The target is a nitroreductase domain-containing protein from Chloroflexota.

Target sequence: MTSYVESFLVAAVDAAIAMQTAALAAESLGLGMCYIGGIRNQPRSVISLLELPKLVFPISGMTLGWPAVEPPIRPRLPLEAVLHWECYDSSQEAGALEAYDQTMIETGIYRGRQVEVPGGGGREEDYGWLEHSARRASTPVRTDLRQALQEQGFGLE

Starting minibinder, 70 residues: DDDDGDVVVDDDKKLRINSSDDGSIFPYLEDLWLVIVLARVTDDGVSPVFIIMKAEPTDDDDDDFVVDVN

The two are predicted to dock like this:
């Protein structure tokens, strides 16, 4: 079982489901929370620091605390970009993603947080969710995850 | 990407969590805790594990938090 990628996939999905359940429970009690994917930036360091045994792997972090002020609402992808009936249907996707991108540009959250690429990108005022996502996808990140998984005993057959 | 706060293990063997000035780390929280969510495989199947640690703000950067494991 542990030699197949399915074992890790099931374990990771199970942990993500448990994490979301915990997040909803915390919010129901009035706590704020934030997911911290950066736990996976240095997985071998986290494994060593926490003395994790074989077949245990860090999936994500979550910060919890009492809200001091009300945070701003962040826009979500429109339903047309997320929900498909019967089969994957990309016919409405481009328009929905362009509308979401404009909404995210208008929030200003990417001012001062633009991912750099060689040769420069578009104008800073045009920098939105689509450009941000494309630049992040073009840059190698967390390149030691496969090795860290194998060191923890997860086969990826 | 709004859930991708930067996390490093520093030279003192502490987890350092950086927030951004646009709020990607939840800067509106007090009494902050870090929960590390782990995937686990056992002989009986899969089960999640949570490790919960108190996070403290740092003196040199109000946007950063540190968790002392030891």
């Amino acid at each position: 079982m542990t030699s197949y990628v399915e074992s890790f996939l099931v374990a990771a999905v199970d942990a993500a489901i448990a994490m979301q359940t915990a997040a909803l429970a915390a919010e129901s009690l009035g706590l704020g929370m934030c997911y911290i994917g950066g736990i996976r930036n240095q997985p071998r360091s986290v494994i060593s620091l926490l003395e994790l045994p074989k077949l245990v792997f860090p999936i994500s972090g979550m910060t919890l605390g009492w809200p001091a002020v009300e945070p701003p609402i962040r826009p979500r992808l429109p339903l047309e970009a997320v929900l498909h009936w019967e089969c994957y249907d990309s016919s409405q996707e481009a328009g929905a993603l362009e509308a979401y991108d404009q909404t995210m540009i208008e929030t200003g959250i990417y001012r001062g947080r633009q991912v750099e690429v060689p040769g420069g990108g578009g104008r800073e005022e045009d920098y939105g969710w689509l450009e941000h996502s494309a630049r992040r996808a073009s840059t190698p990140v967390r390149t030691d995850l496969r090795q860290a998984l194998q060191e923890q005993g997860f086969g990826l057959e | 990407d709004d859930d991708d706060g930067d996390v490093v293990v520093d030279d003192d063997k502490k987890l350092r969590i950086n927030s951004s000035d646009d709020g990607s780390i939840f800067p509106y929280l007090e009494d902050l805790w870090l929960v590390i969510v782990l995937a686990r495989v056992t002989d009986d199947g899969v089960s999640p594990v949570f490790i919960i640690m108190k996070a403290e703000p740092t003196d040199d950067d109000d946007d950063d938090f540190v968790v002392d494991v030891n």

The site centres on a target strand, Val56 to Gly65, which pairs with the binder's third strand. Around it lie helical surfaces bearing target Ala11, Ala15, Leu49 and Leu50, and loops carrying Arg74 and Arg113. All structures and binding effects here are computed, and would need confirming by experiment.

Mutations always refer to the binder, and each mutant is made from the baseline, the best design so far.

## Mutant 1

Q: Binder Lys13 rests on target Leu49, while Ile25 and Met53 graze target Ile36 and Leu50, respectively. Does the binder attach better after K13G/I25K/M53Y?

A: Yes, it is predicted to attach better, and this becomes the baseline. Gly13 and Lys25 make little or no contact, but Tyr53, in the fourth strand, packs against target Leu50. Its broad ring may cover that hydrophobic side chain better.

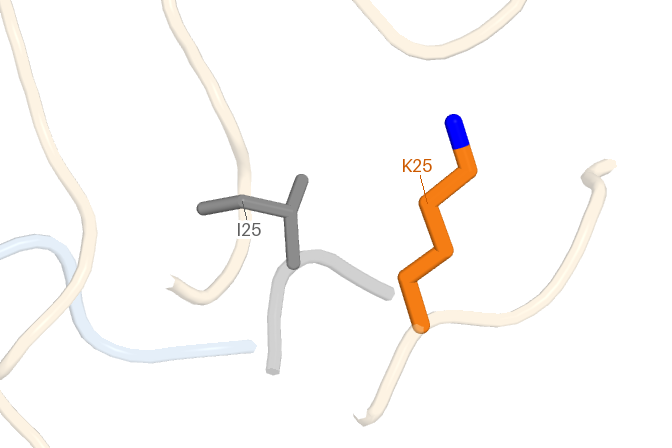
I25K, old side chain gray and new orange, with no target residue (blue in other close-ups) near enough to draw. The close-ups each come from a single predicted structure, whose polar contacts are dashed; a bond that most other predictions lack is treated as absent in the text.

## Mutant 2

Q: Binder Trp33 pairs with the backbone of target Leu64, Ser24 skims target Arg74, and Thr58 has no steady partner. Is S24T/W33K/T58N stronger or weaker than the baseline?

A: Weaker, by prediction. Lys33 keeps the backbone bond, while Thr24 and Asn58 make no lasting contact. The tryptophan may help support the pairing strand.

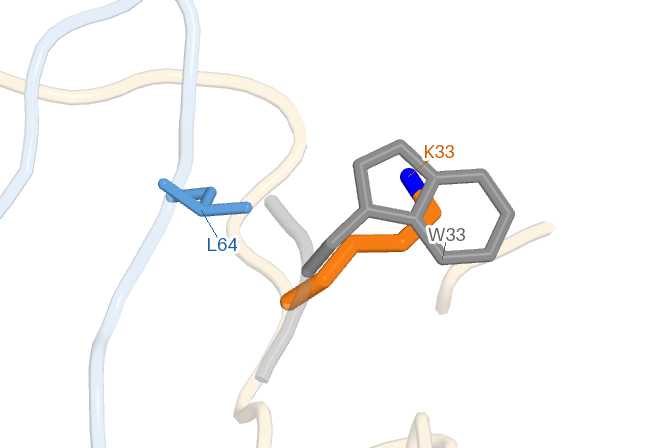
W33K beside target Leu64.

## Mutant 3

Q: Binder Asp1 forms a salt bridge with target Arg74, Trp33 bonds to target Leu64, and loop residue Val46 covers target Val10, Ala11 and Asp14. Is binding lost with D1Q/W33L/V46T?

A: No, predicted binding is preserved. The bridge goes, Leu33 keeps the backbone bond, and Thr46 hydrogen-bonds to target Asp14. Position 33 may need hydrophobic character more than a ring.

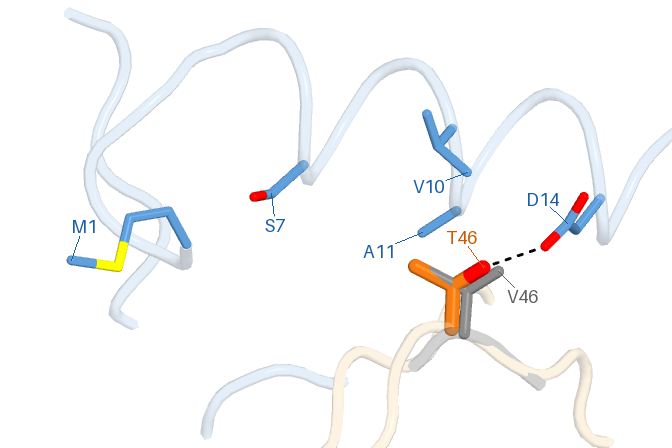
V46T near target Val10, Ala11 and Asp14.

## Mutant 4

Q: Binder Gly5 bonds to the backbone of target Gly38, Leu15 meets target Leu49, and Phe26 lies on target Pro67 and Pro71. Does G5R/L15I/F26L leave affinity intact?

A: Yes, computed affinity is intact. Arg5 loses the bond, but Ile15 holds target Leu49 and Leu26 shifts to target Cys34, so similar hydrophobic side chains seem to suffice.

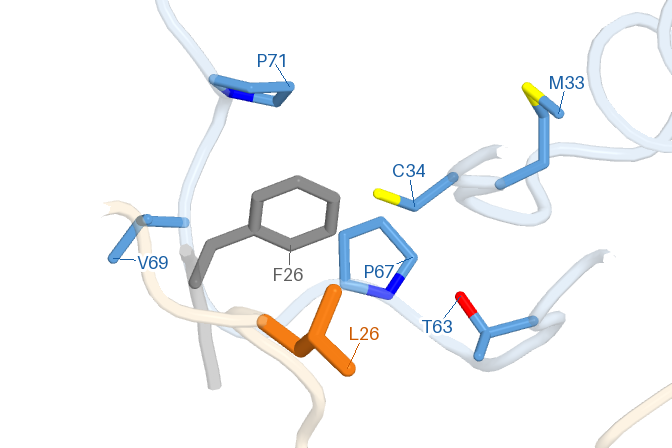
F26L with target Cys34, Pro67 and Pro71.

## Mutant 5

Q: Binder Asp31 brushes target Leu64 to Trp66, Tyr53 covers target Leu50, and Val69 touches target Leu49 and Leu50. Does D31H/Y53M/V69M improve attachment?

A: No, the modelled binder attaches less well. His31 stays peripheral and Met69 keeps both leucines, but Met53 hardly reaches target Leu50. This fits a useful role for the tyrosine without isolating it.

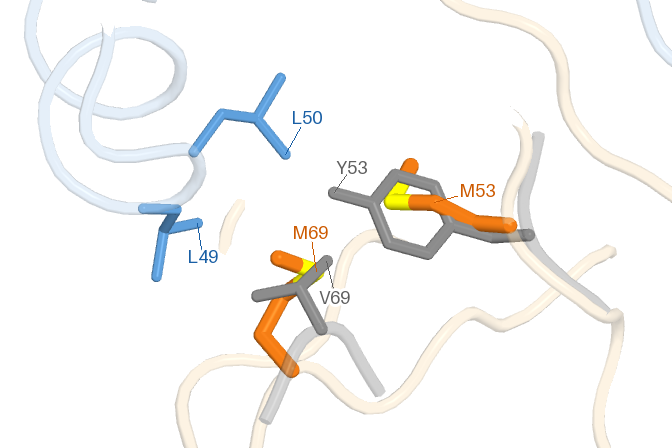
V69M and Y53M beside target Leu49 and Leu50.

## Mutant 6

Q: Binder Leu15, in the second strand, leans on target Leu49, while Gly23 grazes target Arg113 and Leu32 skims target Thr63 to Gly65. Is L15A/G23K/L32M a stronger or weaker binder?

A: Weaker, in the model. Met32 settles on target Thr63, but Ala15 and Lys23 have no steady partners. Alanine is probably too short to cover target Leu49.

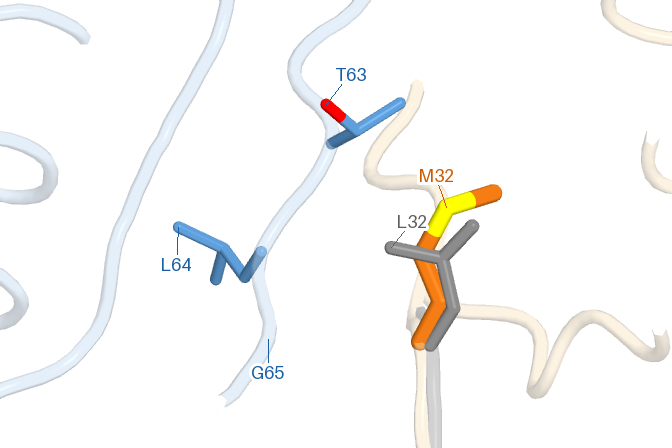
L32M with target Thr63, Leu64 and Gly65.

## Mutant 7

Q: Binder Asp2 lacks a steady contact, Gly13 just reaches target Leu49, and Pro48 sits on target Ala15 and Ala18. Is binding lost with D2E/G13V/P48Y?

A: Yes, predicted binding declines, although Glu2 gains contacts including a salt bridge to target Arg40. Val13 adds little, and Tyr48 meets the same alanines. The contacts do not explain the decline, though losing proline could loosen that loop.

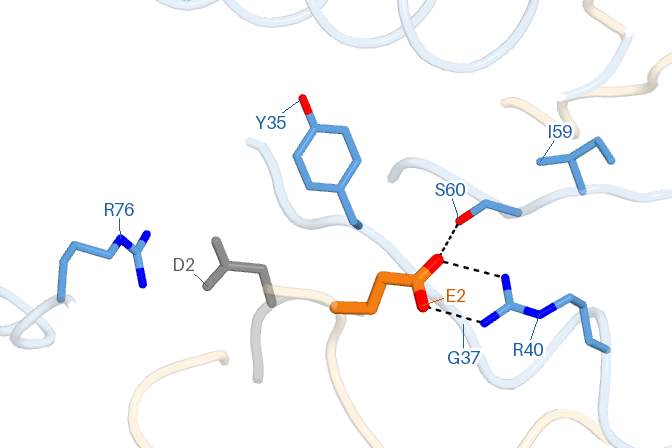
D2E among target Tyr35, Gly37, Arg40 and Ser60.

## Mutant 8

Q: Binder Asp4 brushes target Tyr35 and Gly37, Gly5 bonds to target Gly38, and Val46 covers target Val10, Ala11 and Asp14. Does affinity survive D4L/G5A/V46T?

A: Yes, it is expected to hold. Leu4 meets target Arg113, Ala5 trades its bond for packing against target Ile36, and Thr46 bonds to target Asp14. Lost salt bridges to target Arg74 may offset any gains.

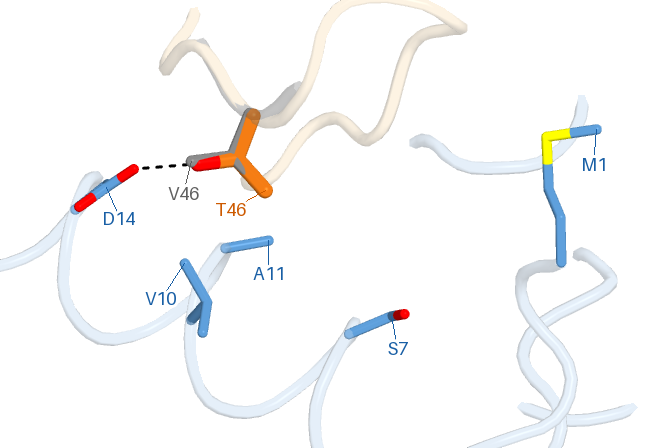
V46T facing target Val10, Ala11 and Asp14.

## Mutant 9

Q: In one binder loop, Asp22 bridges to target Arg74, Tyr28 lies on target Gly32, Gly65 and Trp66, and Leu32 skims the target strand. Does the binder attach better with D22P/Y28Q/L32I?

A: No, about as before, by prediction. Pro22 loses the bridge and Ile32 stays marginal, while Gln28 bonds to the backbone of target Ala68. The loop appears to compensate by rearranging.

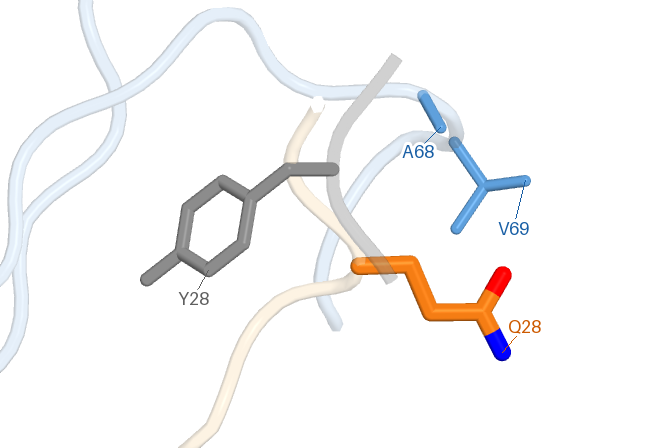
Y28Q beside target Ala68 and Val69.

## Mutant 10

Q: Binder Val8 grazes target Gln42, third-strand Ala39 nestles against target Ala11 and Ile59, and Val46 covers target Val10, Ala11 and Asp14. Is V8I/A39R/V46F stronger or weaker?

A: Far weaker, as computed. Ile8 packs against target Gln42, Phe46 shifts toward target Ser7, and Arg39 keeps alanine's partners. A long, charged side chain probably suits that nonpolar spot poorly, though the bulk of Phe46 may contribute.

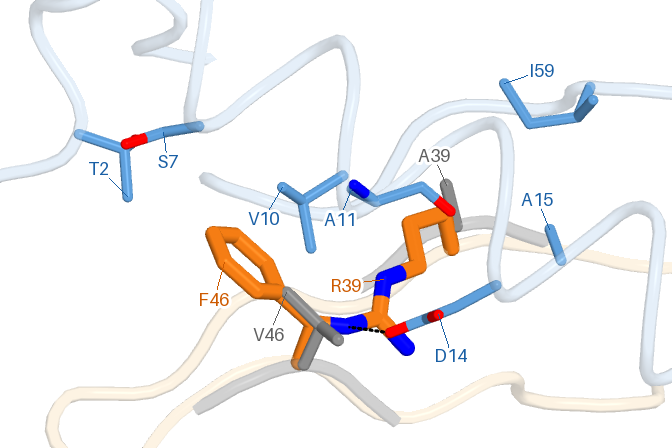
A39R and V46F with target Ser7, Val10, Ala11 and Ile59.

## Mutant 11

Q: Binder Asp4 skims target Tyr35 and Gly37, Ile36 contacts target Ile39 and Leu50, and Leu38 contacts target Leu52, Val56 and Pro58. Is binding lost with D4Q/I36V/L38M?

A: No, modelled binding is preserved. Gln4 meets target Cys34, while Val36 and Met38 retain their partners, the latter adding target Phe57. These strand positions seem to accept modest hydrophobic swaps.

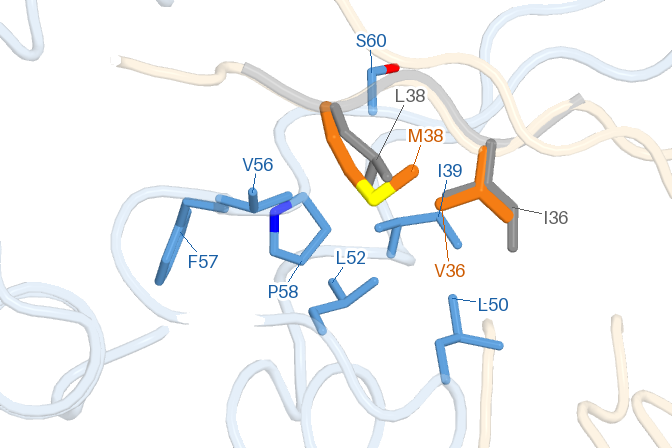
L38M and I36V among target Ile39, Leu50, Leu52 and Val56.

## Mutant 12

Q: Binder Asp2 has no steady partner, Val41 touches target Phe154 and bonds to target Leu55, and Phe50 covers target Ala18 and Ala22. Does D2Q/V41M/F50A leave affinity intact?

A: Yes, predicted affinity is intact. Ala50 loses contact, but Gln2 hydrogen-bonds to target Arg40 and Met41 adds target Thr2 and Ser7. Either these compensate or the ring contributes little.

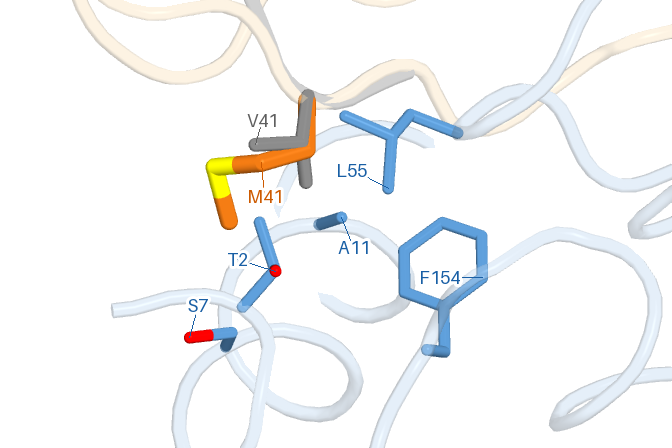
V41M near target Thr2, Ser7, Leu55 and Phe154.

## Mutant 13

Q: Binder Gly13 grazes target Leu49, Ser19 makes no lasting contact, and Leu29 bonds to target Trp66 and touches target Ala68. Does G13R/S19F/L29I improve attachment?

A: No, computed attachment is about as before. Arg13 reaches target Leu49 and Phe19 meets target Thr63, perhaps balancing the backbone bond that Ile29 loses.

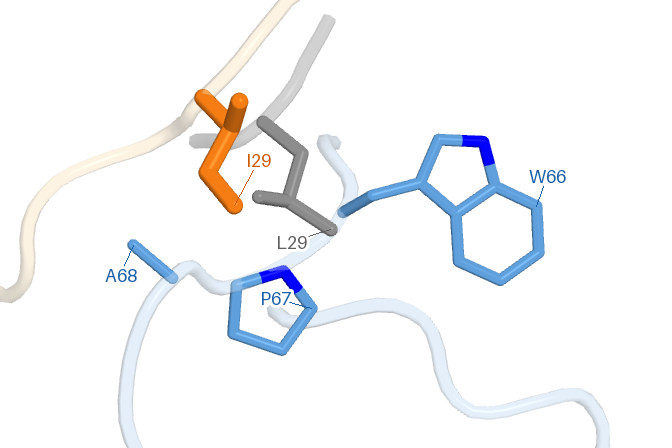
L29I alongside target Trp66, Pro67 and Ala68.

## Mutant 14

Q: Binder Gly5, Asp6 and Val41 hydrogen-bond to target Gly38, Asn41 and Leu55, respectively, and Val41 also touches target Phe154. Is G5Q/D6Y/V41T stronger or weaker?

A: Neither, it is predicted to be on par. Tyr6 loses its bond and Thr41 keeps only its backbone link. New bonds from Gln5 to target Tyr35, Gly37 and Asn41 may make up the difference.

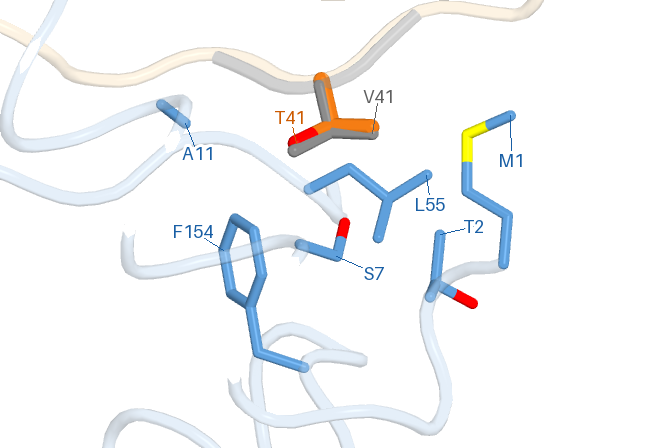
V41T with target Leu55 and Phe154.

## Mutant 15

Q: Binder Gly5 bonds to target Gly38, Ala39 fits against target Ala11 and Ile59, and Phe50 covers target Ala18 and Ala22. Is binding lost with G5N/A39K/F50Y?

A: Yes, predicted binding declines sharply. Asn5 adds bonds to the target backbone, Tyr50 only grazes target Ala18, and Lys39 extends to target Ala15. Since position 50 tolerates alanine in mutant 12, a charge in the nonpolar surroundings of position 39 is the likelier cause.

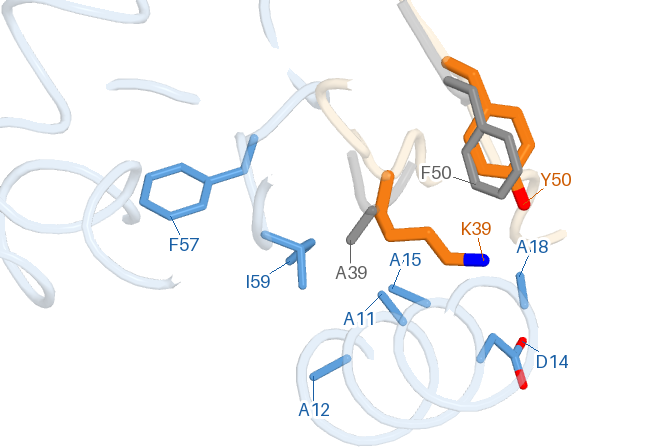
A39K and F50Y near target Ala11, Ala15, Ala18 and Ile59.

## Mutant 16

Q: Binder Asp21 bridges to target Arg113, Tyr28 rests on target Gly32, Gly65 and Trp66, and Leu32 brushes the target strand. Does D21Y/Y28S/L32E leave affinity intact?

A: No, modelled affinity drops. Tyr21 loses contact, Ser28 bonds to the backbone of target Ala68, and Glu32 remains marginal. Reduced hydrophobic support in the loop may matter, as may the lost bridge, although binder Asp22 takes over target Arg113.

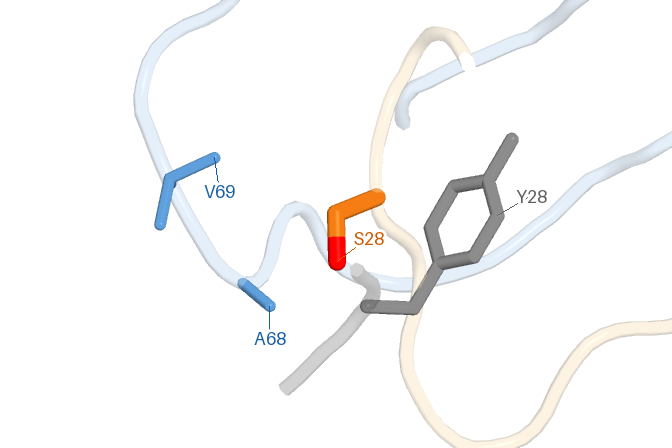
Y28S beside target Ala68 and Val69.

## Mutant 17

Q: Binder Ile36 contacts target Ile39 and Leu50, Ala39 meets target Ala11 and Ile59, and Ile51 skims target Leu52. Does the binder attach better after I36Q/A39L/I51W?

A: No, it is expected to attach less well. Leu39 adds target Phe8 and Phe154, and Trp51 covers target Leu50 and Leu52, but Gln36 loses target Leu50. Crowding at position 39 or polarity at 36 may outweigh the added packing.

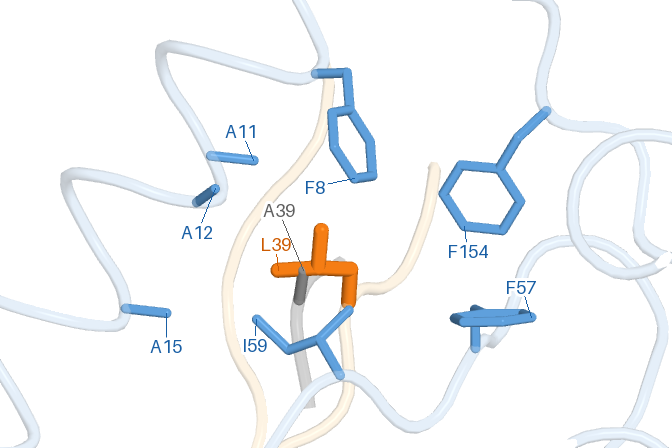
A39L among target Phe8, Ala11, Ile59 and Phe154.

## Mutant 18

Q: Binder Asp1 bridges to target Arg74, Tyr28 lies on target Gly32, Gly65 and Trp66, and third-strand Leu34 hardly reaches target Met62 and Thr63. Is D1Q/Y28Q/L34F stronger or weaker?

A: Stronger, by prediction, and it becomes the baseline. Gln1 loses the bridge, Gln28 bonds to the backbone of target Ala68, and Phe34 packs against target Ile36, Gly61 and Met62. The ring plausibly fills space that leucine leaves open. D1Q and Y28Q each appear in neutral mutants, but L34F is never tested alone.

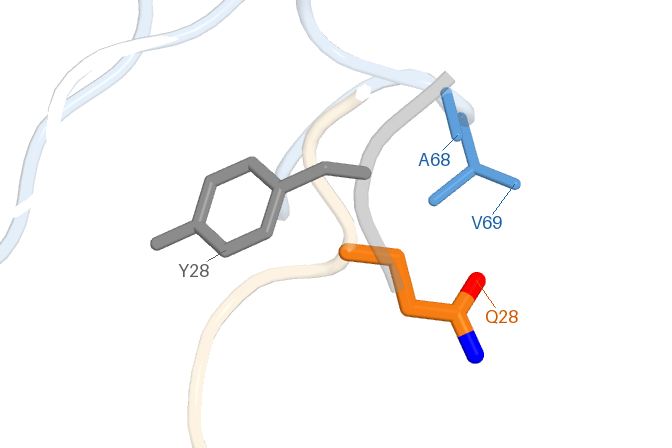
Y28Q next to target Ala68 and Val69.

## Mutant 19

Q: Binder Asp2 skims target Tyr35 to Gly37 and Arg74, Val8 grazes target Gln42, and Phe50 covers target Ala18 and Met19. Is binding lost with D2E/V8Q/F50L?

A: No, computed binding is preserved. Gln8 and Leu50 touch only lightly. Glu2 gains a salt bridge to target Arg40 as binder Asp3 loses one, probably an even exchange.

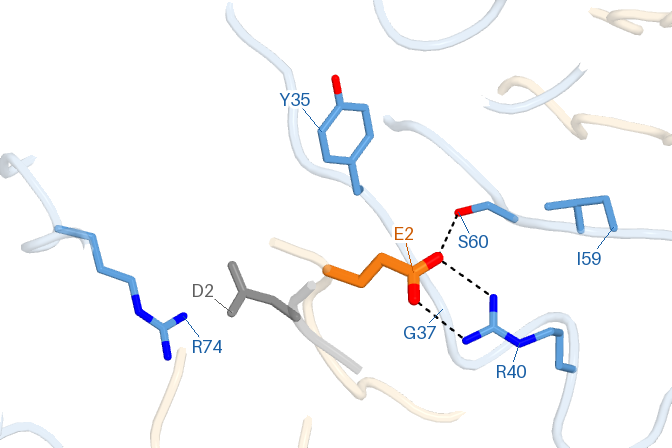
D2E with target Tyr35, Gly37, Arg40 and Ser60.

## What the target wants

The best design is mutant 18, carrying K13G/I25K/M53Y and D1Q/Y28Q/L34F.

Final sequence: QDDDGDVVVDDDGKLRINSSDDGSKFPQLEDLWFVIVLARVTDDGVSPVFIIYKAEPTDDDDDDFVVDVN

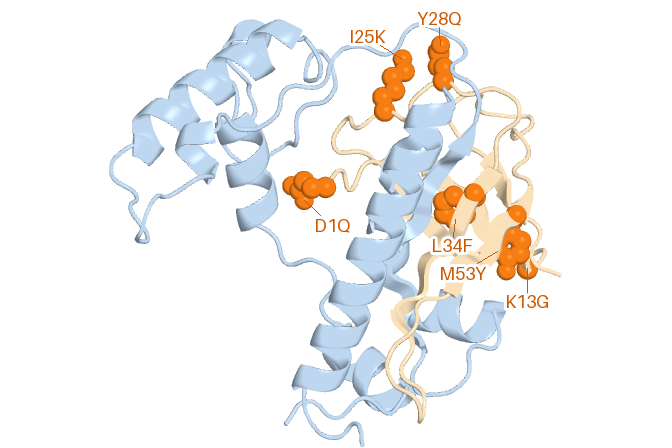
The final complex, target pale blue and binder pale orange, with side chains that differ from the start as orange spheres.

The predictions favor a binder strand, residues 33 to 39, paired with the target backbone and lined with hydrophobic side chains. They prefer phenylalanine at 34, nonpolar residues at 33 and 35 to 38, and small alanine at 39. Over target Leu49 and Leu50, they favor leucine or isoleucine at binder position 15 and tyrosine at 53. Against the helix bearing target Ala11, valine or threonine serves at 46, and proline is the safer choice at 48. Because mutations come in groups, these preferences are inferences.

Extra polar contacts from the binder's N-terminal end bring no evident predicted gain. The predictions argue against shortening position 15 to alanine, placing polar side chains at 33 or 36 and, above all, putting a large, positively charged residue at 39.